# Side-chain changes in a minibinder against an Actinomycetota toxin

The target is a toxin from Actinomycetota, or possibly one domain of it: MGVVNDEPIILESAHRHGASEADMLHALRFATHHVSQSDDLVMFIGPDATGAPVEVGVVAWWGGELAVVHALRPARTKYLR

The starting minibinder is: SIEEAFEAAKRALEEGDLDYELIESKVRAVVEEGYSPEIERLLREKLEEARRHYEEGRADIAEPILAHALRRAMDLQ

A model of the two together, with the target as the first chain:
Amino acid sequence: MGVVNDEPIILESAHRHGASEADMLHALRFATHHVSQSDDLVMFIGPDATGAPVEVGVVAWWGGELAVVHALRPARTKYLR
Amino acid sequence: SIEEAFEAAKRALEEGDLDYELIESKVRAVVEEGYSPEIERLLREKLEEARRHYEEGRADIAEPILAHALRRAMDLQ
């Protein structure tokens, strides 16, 4: 799952920190790297349309689809090092 | 039941009404029901893992971990 080009399902939990769907999708499309968080849960790091870093948490077990469960803008500094 | 706990966790994620302590309590109740040693080991492991994320302020990572564990437990029945 190095680059997410297919449209994932955006769960309402992903909006918890105020990130928009557009921020999530842009960051996923242009992700610069990713970090595994748990079994089949990966944090993607990429820019939004303004270039700000966004972290996007994605699970692969959601009924055969990718689902976004978490997004934070700006991404936490531990992911930017 | 495993199925009822899973549906509660899934709904919380879909609707964004996260309540980690509620979902954790439902998973612990499933462990107390005594389904199998394999299910118990899985759920106890994932309870510890999810709790760590929750204590770091990441309920939206912790609850998916528990939801996935419940889904896997359904397959082990």

All structures and binding effects here are model predictions, so experiments might show something different.

## The binder's helix 1, adjoining loop and helix 3

Problem 1. K10, in the binder's helix 1, rests against the target's W62. How does K10→W compare with the starting design?

Solution. It is predicted to diminish binding sharply. The candidate has no reliable modelled placement on the target. A rigid indole may not fit where the slender, flexible lysine lies along the target's ring.

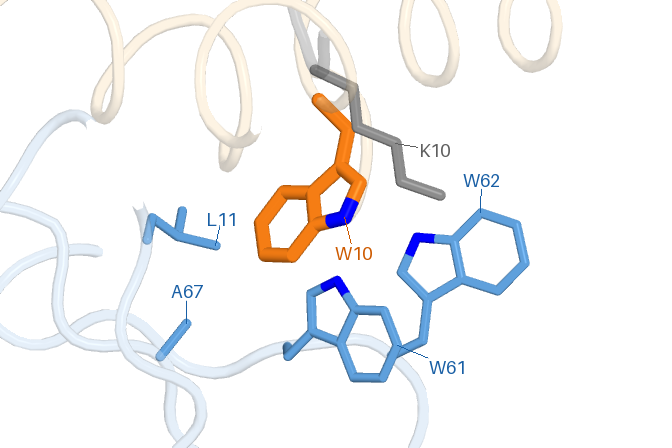
K10→W is shown with the old side chain in gray, the new one in orange, and the target's L11, W61, W62 and A67 in blue. Here and below, any dashes link polar atoms that lie close in one sampled model; the text goes by what most predictions agree on, which may be fewer bonds.

Problem 2. The binder's E15, also in helix 1, only grazes the target's E12. What does E15→H do?

Solution. Predicted binding is greatly diminished, and no trustworthy arrangement of the complex emerges. The faint original contact does not explain so large a loss.

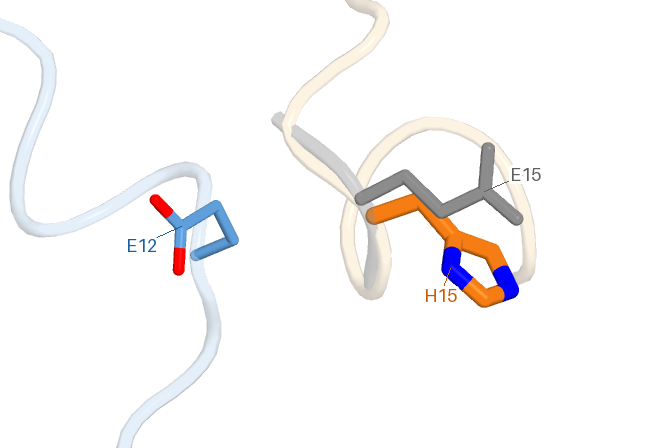
E15→H is shown beside the target's E12.

Problem 3. In the binder's helix 3, H53 makes marginal contact with the target's Q37. How does H53→F fare?

Solution. This change is expected to diminish binding severely, leaving the binder's position uncertain. Phenylalanine keeps a ring but lacks histidine's polar nitrogens, which may matter at this edge of the interface.

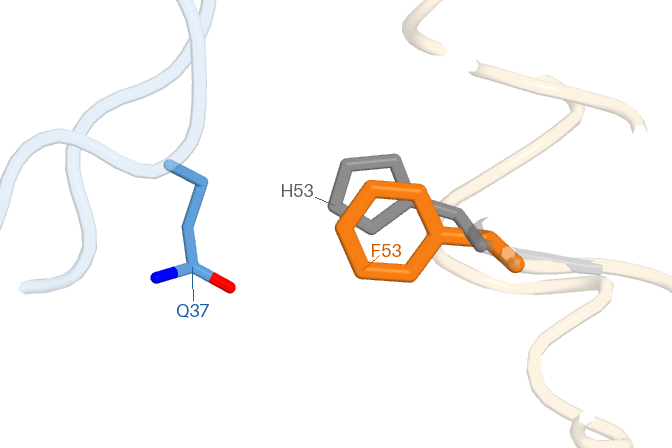
H53→F appears with the target's Q37.

Problem 4. L18, in the loop after the binder's helix 1, lies against the target's helical residues S13 and R16. What follows from L18→W?

Solution. Modelled binding diminishes steeply. The candidate finds no convincing way to sit on the target, perhaps because the space beside that helix admits leucine but not the much larger tryptophan.

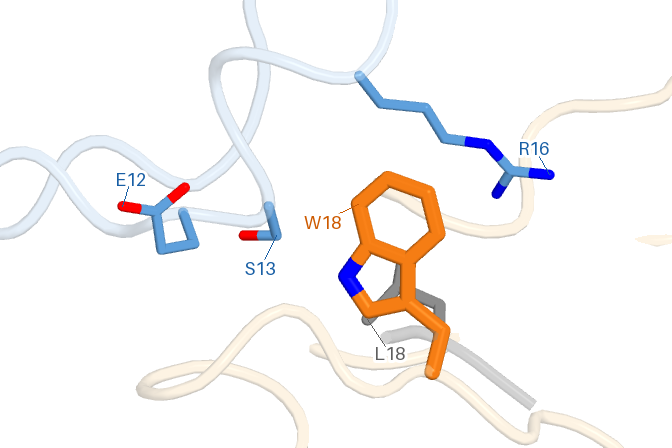
L18→W is drawn with the target's E12, S13 and R16.

Problem 5. Back in helix 3, where the binder's H53 brushes the target's Q37, what is the effect of H53→T?

Solution. It is predicted to diminish binding, though less than H53→F. T53 has no lasting contact with the target, while the binder's R58 gains a hydrogen bond to Q37. Both results would fit a preference for a polar ring here, although the contacts offer little evidence.

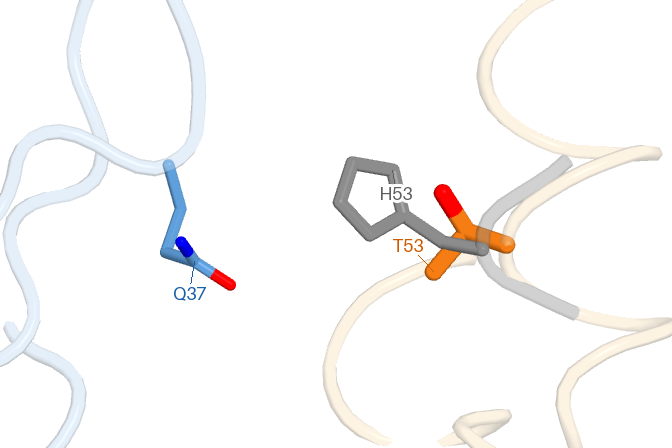
H53→T is shown near the target's Q37.

Problem 6. E14, in the binder's helix 1, leans on the target's W62. What happens with the charge reversal E14→K?

Solution. Binding is predicted to diminish greatly, with no dependable bound structure. The position may need glutamate's charge or shape. The starting sequence remains the best design so far.

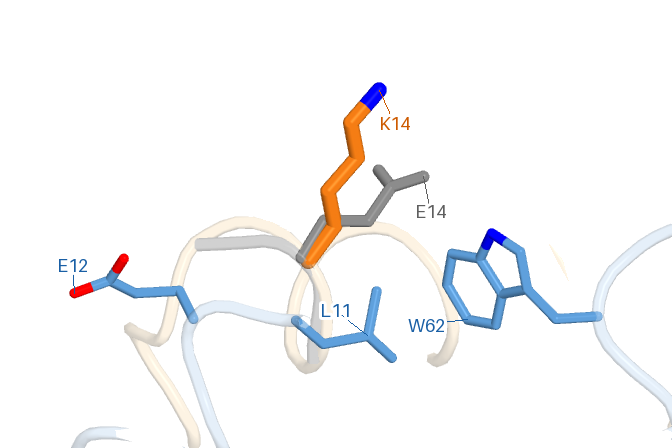
E14→K appears with the target's L11, E12 and W62.

## The binder's helices 4 and 1

Problem 7. P64, in the binder's helix 4, touches V69 on a target strand. How does P64→F fare?

Solution. It is predicted to boost binding, and the change is carried forward. F64 sits against the target's V59, W61 and W62. Helix 1 also finds new partners: the binder's F6 meets W62, and its K10 and L13 meet W61, while its L13 and E14 leave W62. The phenyl ring probably covers a hydrophobic patch that proline cannot reach.

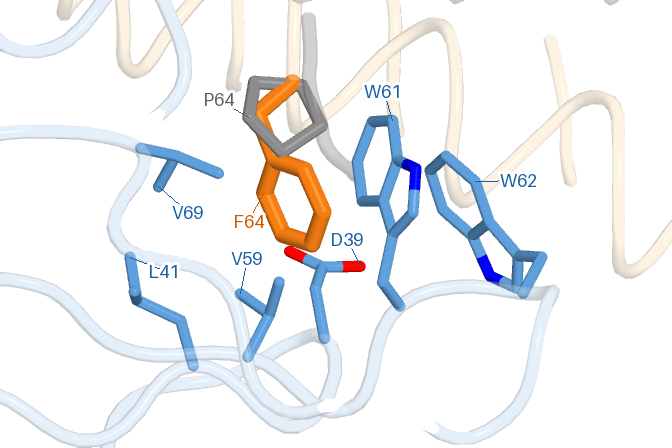
P64→F is shown among the target's D39, L41, V59, W61, W62 and V69.

Problem 8. In the best design so far, the binder's E14 lies against the target's W61, hydrogen-bonds to it, and shares a backbone hydrogen bond with the target's E12. What does E14→D do?

Solution. Predicted binding diminishes sharply. D14 only skims the target's L11 and E12. Elsewhere, the binder's D60 loses its hydrogen bond to the target's H17, although the binder's R72 gains a salt bridge to the target's D39. Since aspartate and lysine both fare poorly, the position seems to need reach and an acidic tip together.

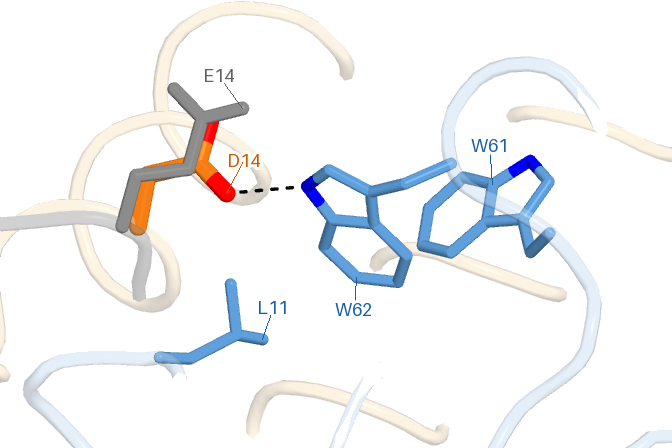
E14→D is drawn with the target's L11, W61 and W62.

Problem 9. The binder's H68, in helix 4, contacts the target's D39 and W62 and hydrogen-bonds to D40 and the backbone of D39. What follows from H68→A?

Solution. Predicted binding is essentially unchanged, and H68 is kept. A68 scarcely reaches D40 and W62, but the binder's H53, I61 and F64 gain contacts with the target's Q37, L41 and D40, respectively. These may offset the missing hydrogen bonds, including one from the binder's E49 to the target's S38.

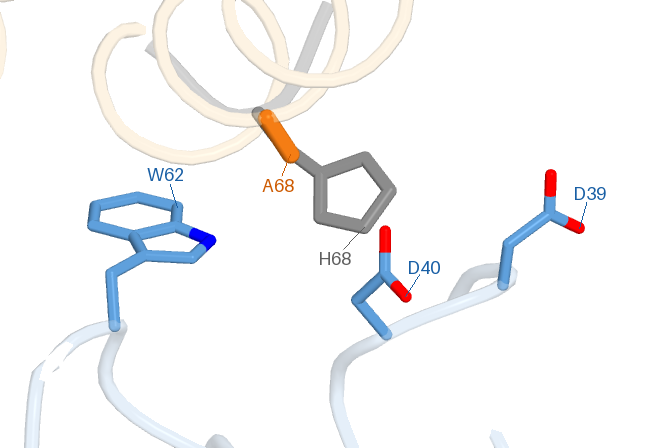
H68→A appears beside the target's D39, D40 and W62.

Problem 10. The neighboring binder residue, A67, sits against the target's W62. How does A67→I affect the complex?

Solution. It is expected to diminish binding severely, and the candidate cannot be placed with confidence. A bulkier, branched side chain may crowd W62, and isoleucine also favors a helix less than alanine does.

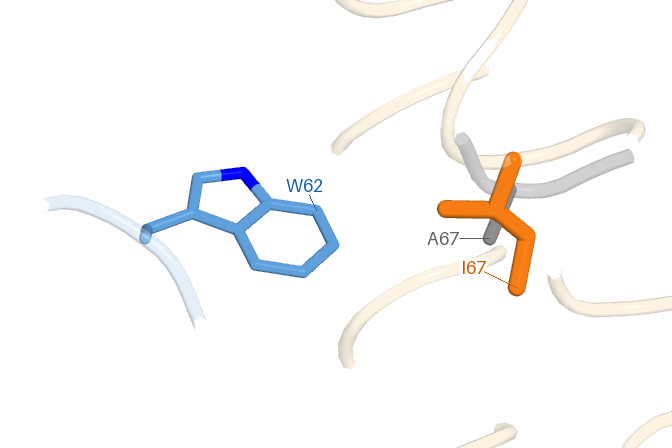
A67→I is shown with the target's W62.

Problem 11. D60, early in the binder's helix 4, rests on the target's H70 and hydrogen-bonds to both H17 and H70. What does D60→W do?

Solution. Computed binding is greatly diminished, with no credible bound arrangement. Replacing a small carboxylate with an indole probably disrupts the polar fit beside these histidines.

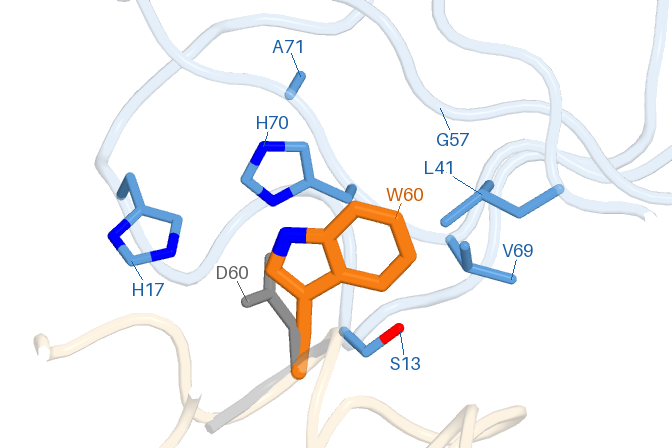
D60→W is laid onto the earlier design's pose, with the target's S13, H17, L41, G57, V69, H70 and A71.

Problem 12. The binder's K10 now lies along both W61 and W62 of the target. What is the effect of K10→A?

Solution. The change is predicted to diminish binding strongly. A10 hardly reaches either ring, and the binder's H68 loses its hydrogen bond to the backbone of the target's D39. Taken with K10→W, this suggests a need for a long, slim side chain, whose methylene groups can cover aromatic surfaces.

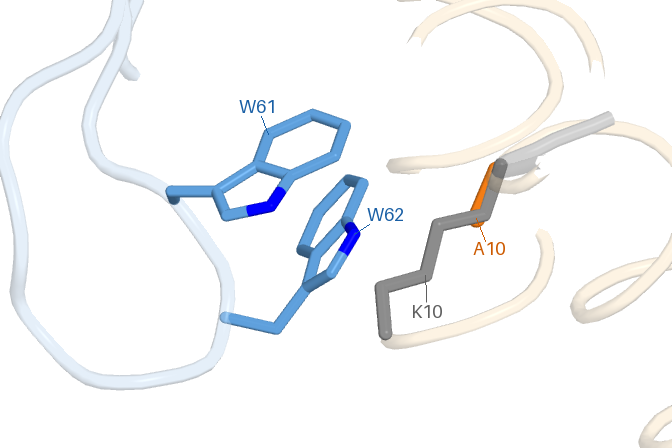
K10→A is drawn beside the target's W61 and W62.

Problem 13. E3, near the beginning of the binder's helix 1, has no persistent contact with the target. How does E3→R fare?

Solution. Predicted binding gets a boost, and this candidate becomes the best design so far. R3 has no persistent partner either, so contacts do not explain the gain. A less negative binder might better suit this acidic target.

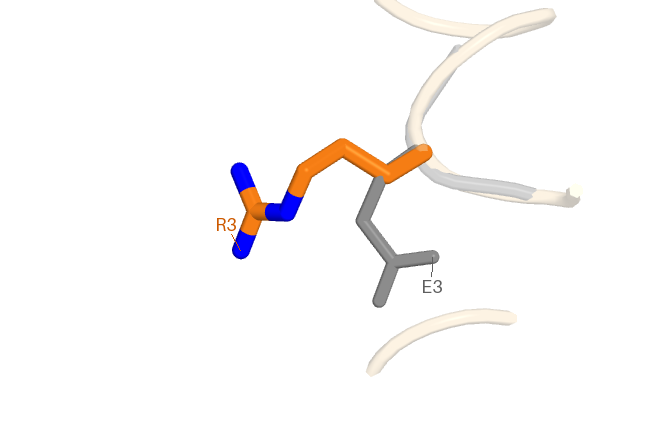
E3→R is shown with no target residue close enough to be drawn.

## The binder's helices 3 and 4 and their connecting loop

Problem 14. The binder's loop residue R58 touches the target's H70 and R76, with its positive charge near that of R76. What happens with R58→D?

Solution. It is predicted to boost binding and is kept alongside P64→F and E3→R. D58 forms a salt bridge with R76, and the binder's E56 forms another with the target's K78. The binder's D60 and I65 also settle against the target's V69 and S38, respectively. Turning repulsion into attraction likely outweighs the losses, which include the hydrogen bond from the binder's E14 to the target's W61.

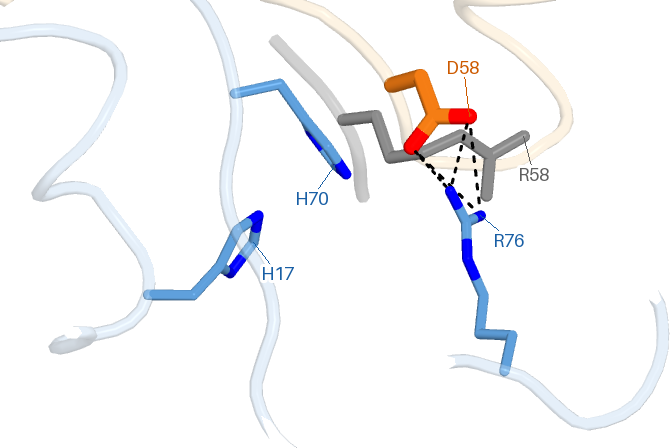
R58→D appears with the target's H17, H70 and R76.

Problem 15. The binder's F64 now nestles among the target's L41, V59, W61 and W62. What does F64→I do?

Solution. Modelled binding diminishes steeply. I64 keeps the tryptophan contacts but misses L41 and V59, and the binder's D60 leaves the target's V69. Isoleucine, like proline, appears too small to span the patch, so being hydrophobic is probably not enough.

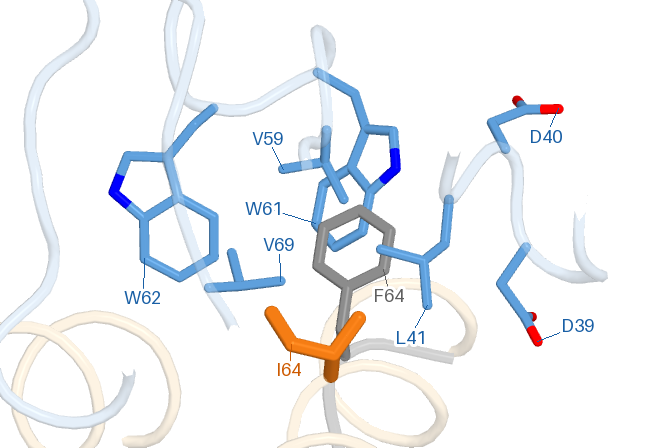
F64→I is shown among the target's D39, D40, L41, V59, W61, W62 and V69.

Problem 16. In the best design so far, the binder's D60 contacts the target's V69 and H70 and hydrogen-bonds to H70. How does D60→W fare in this setting?

Solution. Once again it is predicted to diminish binding greatly. W60 keeps those interactions and reaches the target's L41, M43 and G57. However, the binder's L13 loses its backbone hydrogen bond to the target's S13 and its contact with W61, and the binder's L18 leaves S13. The large ring may gain local packing at the cost of prying helix 1 away.

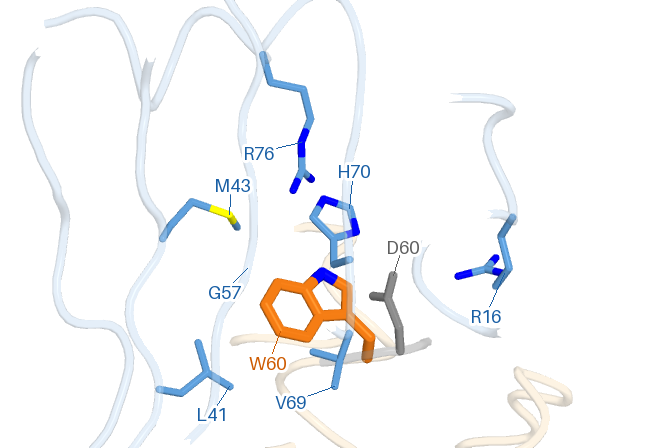
D60→W is drawn with the target's R16, L41, M43, G57, V69, H70 and R76.

Problem 17. E49, in the binder's helix 3, hydrogen-bonds to S38 on a target strand. What follows from E49→Q?

Solution. Binding is expected to diminish sharply, although Q49 keeps that bond. Across the interface, the binder's F6 moves from the target's W62 to W61, its L13 does the reverse, and its K10 leaves W61. Removing the charge may alter how the binder sits, but the local contact does not explain the result.

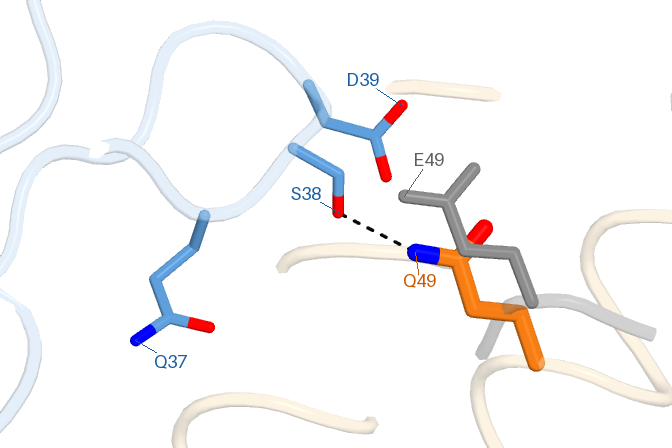
E49→Q appears beside the target's Q37, S38 and D39.

## The whole interface

The best design overall carries E3→R/R58→D/P64→F. Together these changes are predicted to boost binding greatly over the start, and the interface is modelled with confidence.

Its sequence is: SIREAFEAAKRALEEGDLDYELIESKVRAVVEEGYSPEIERLLREKLEEARRHYEEGDADIAEFILAHALRRAMDLQ

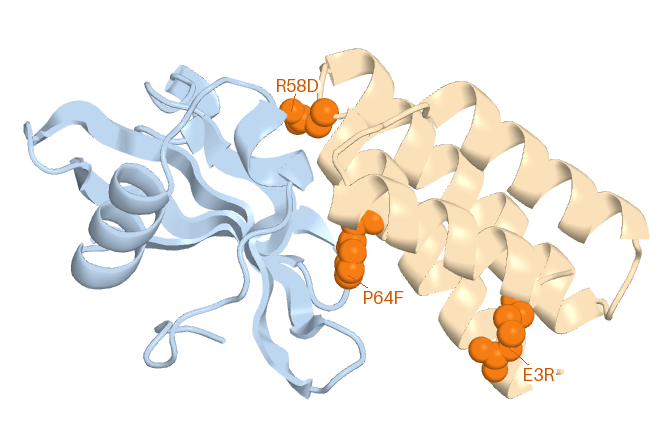
The final complex shows the target in pale blue and the binder in pale orange, with side chains that differ from the start as orange spheres.

The predictions favor a binder that closely covers the target's W61 and W62. Phenylalanine at binder position 64 spans from these rings to the target's L41 and V59, supported by a long, slim lysine at binder position 10, glutamate at 14 and a small alanine at 67. The binder's L13 and L18 hold the target helix around S13.

On the polar side, the predictions favor acidic side chains: the binder's D58 and E56 facing the target's R76 and K78, its compact D60 at the target's H70, and its E49 at the target's S38. They also prefer the binder's R3, E15 and H53, for reasons the contacts leave unclear, while position 68 tolerates alanine.

The changes to avoid, by these predictions, are extra bulk at binder positions 10, 18, 60 and 67, shorter side chains at 10, 14 and 64, loss of the acid at 14 or 49, and a positive charge facing the target's R76.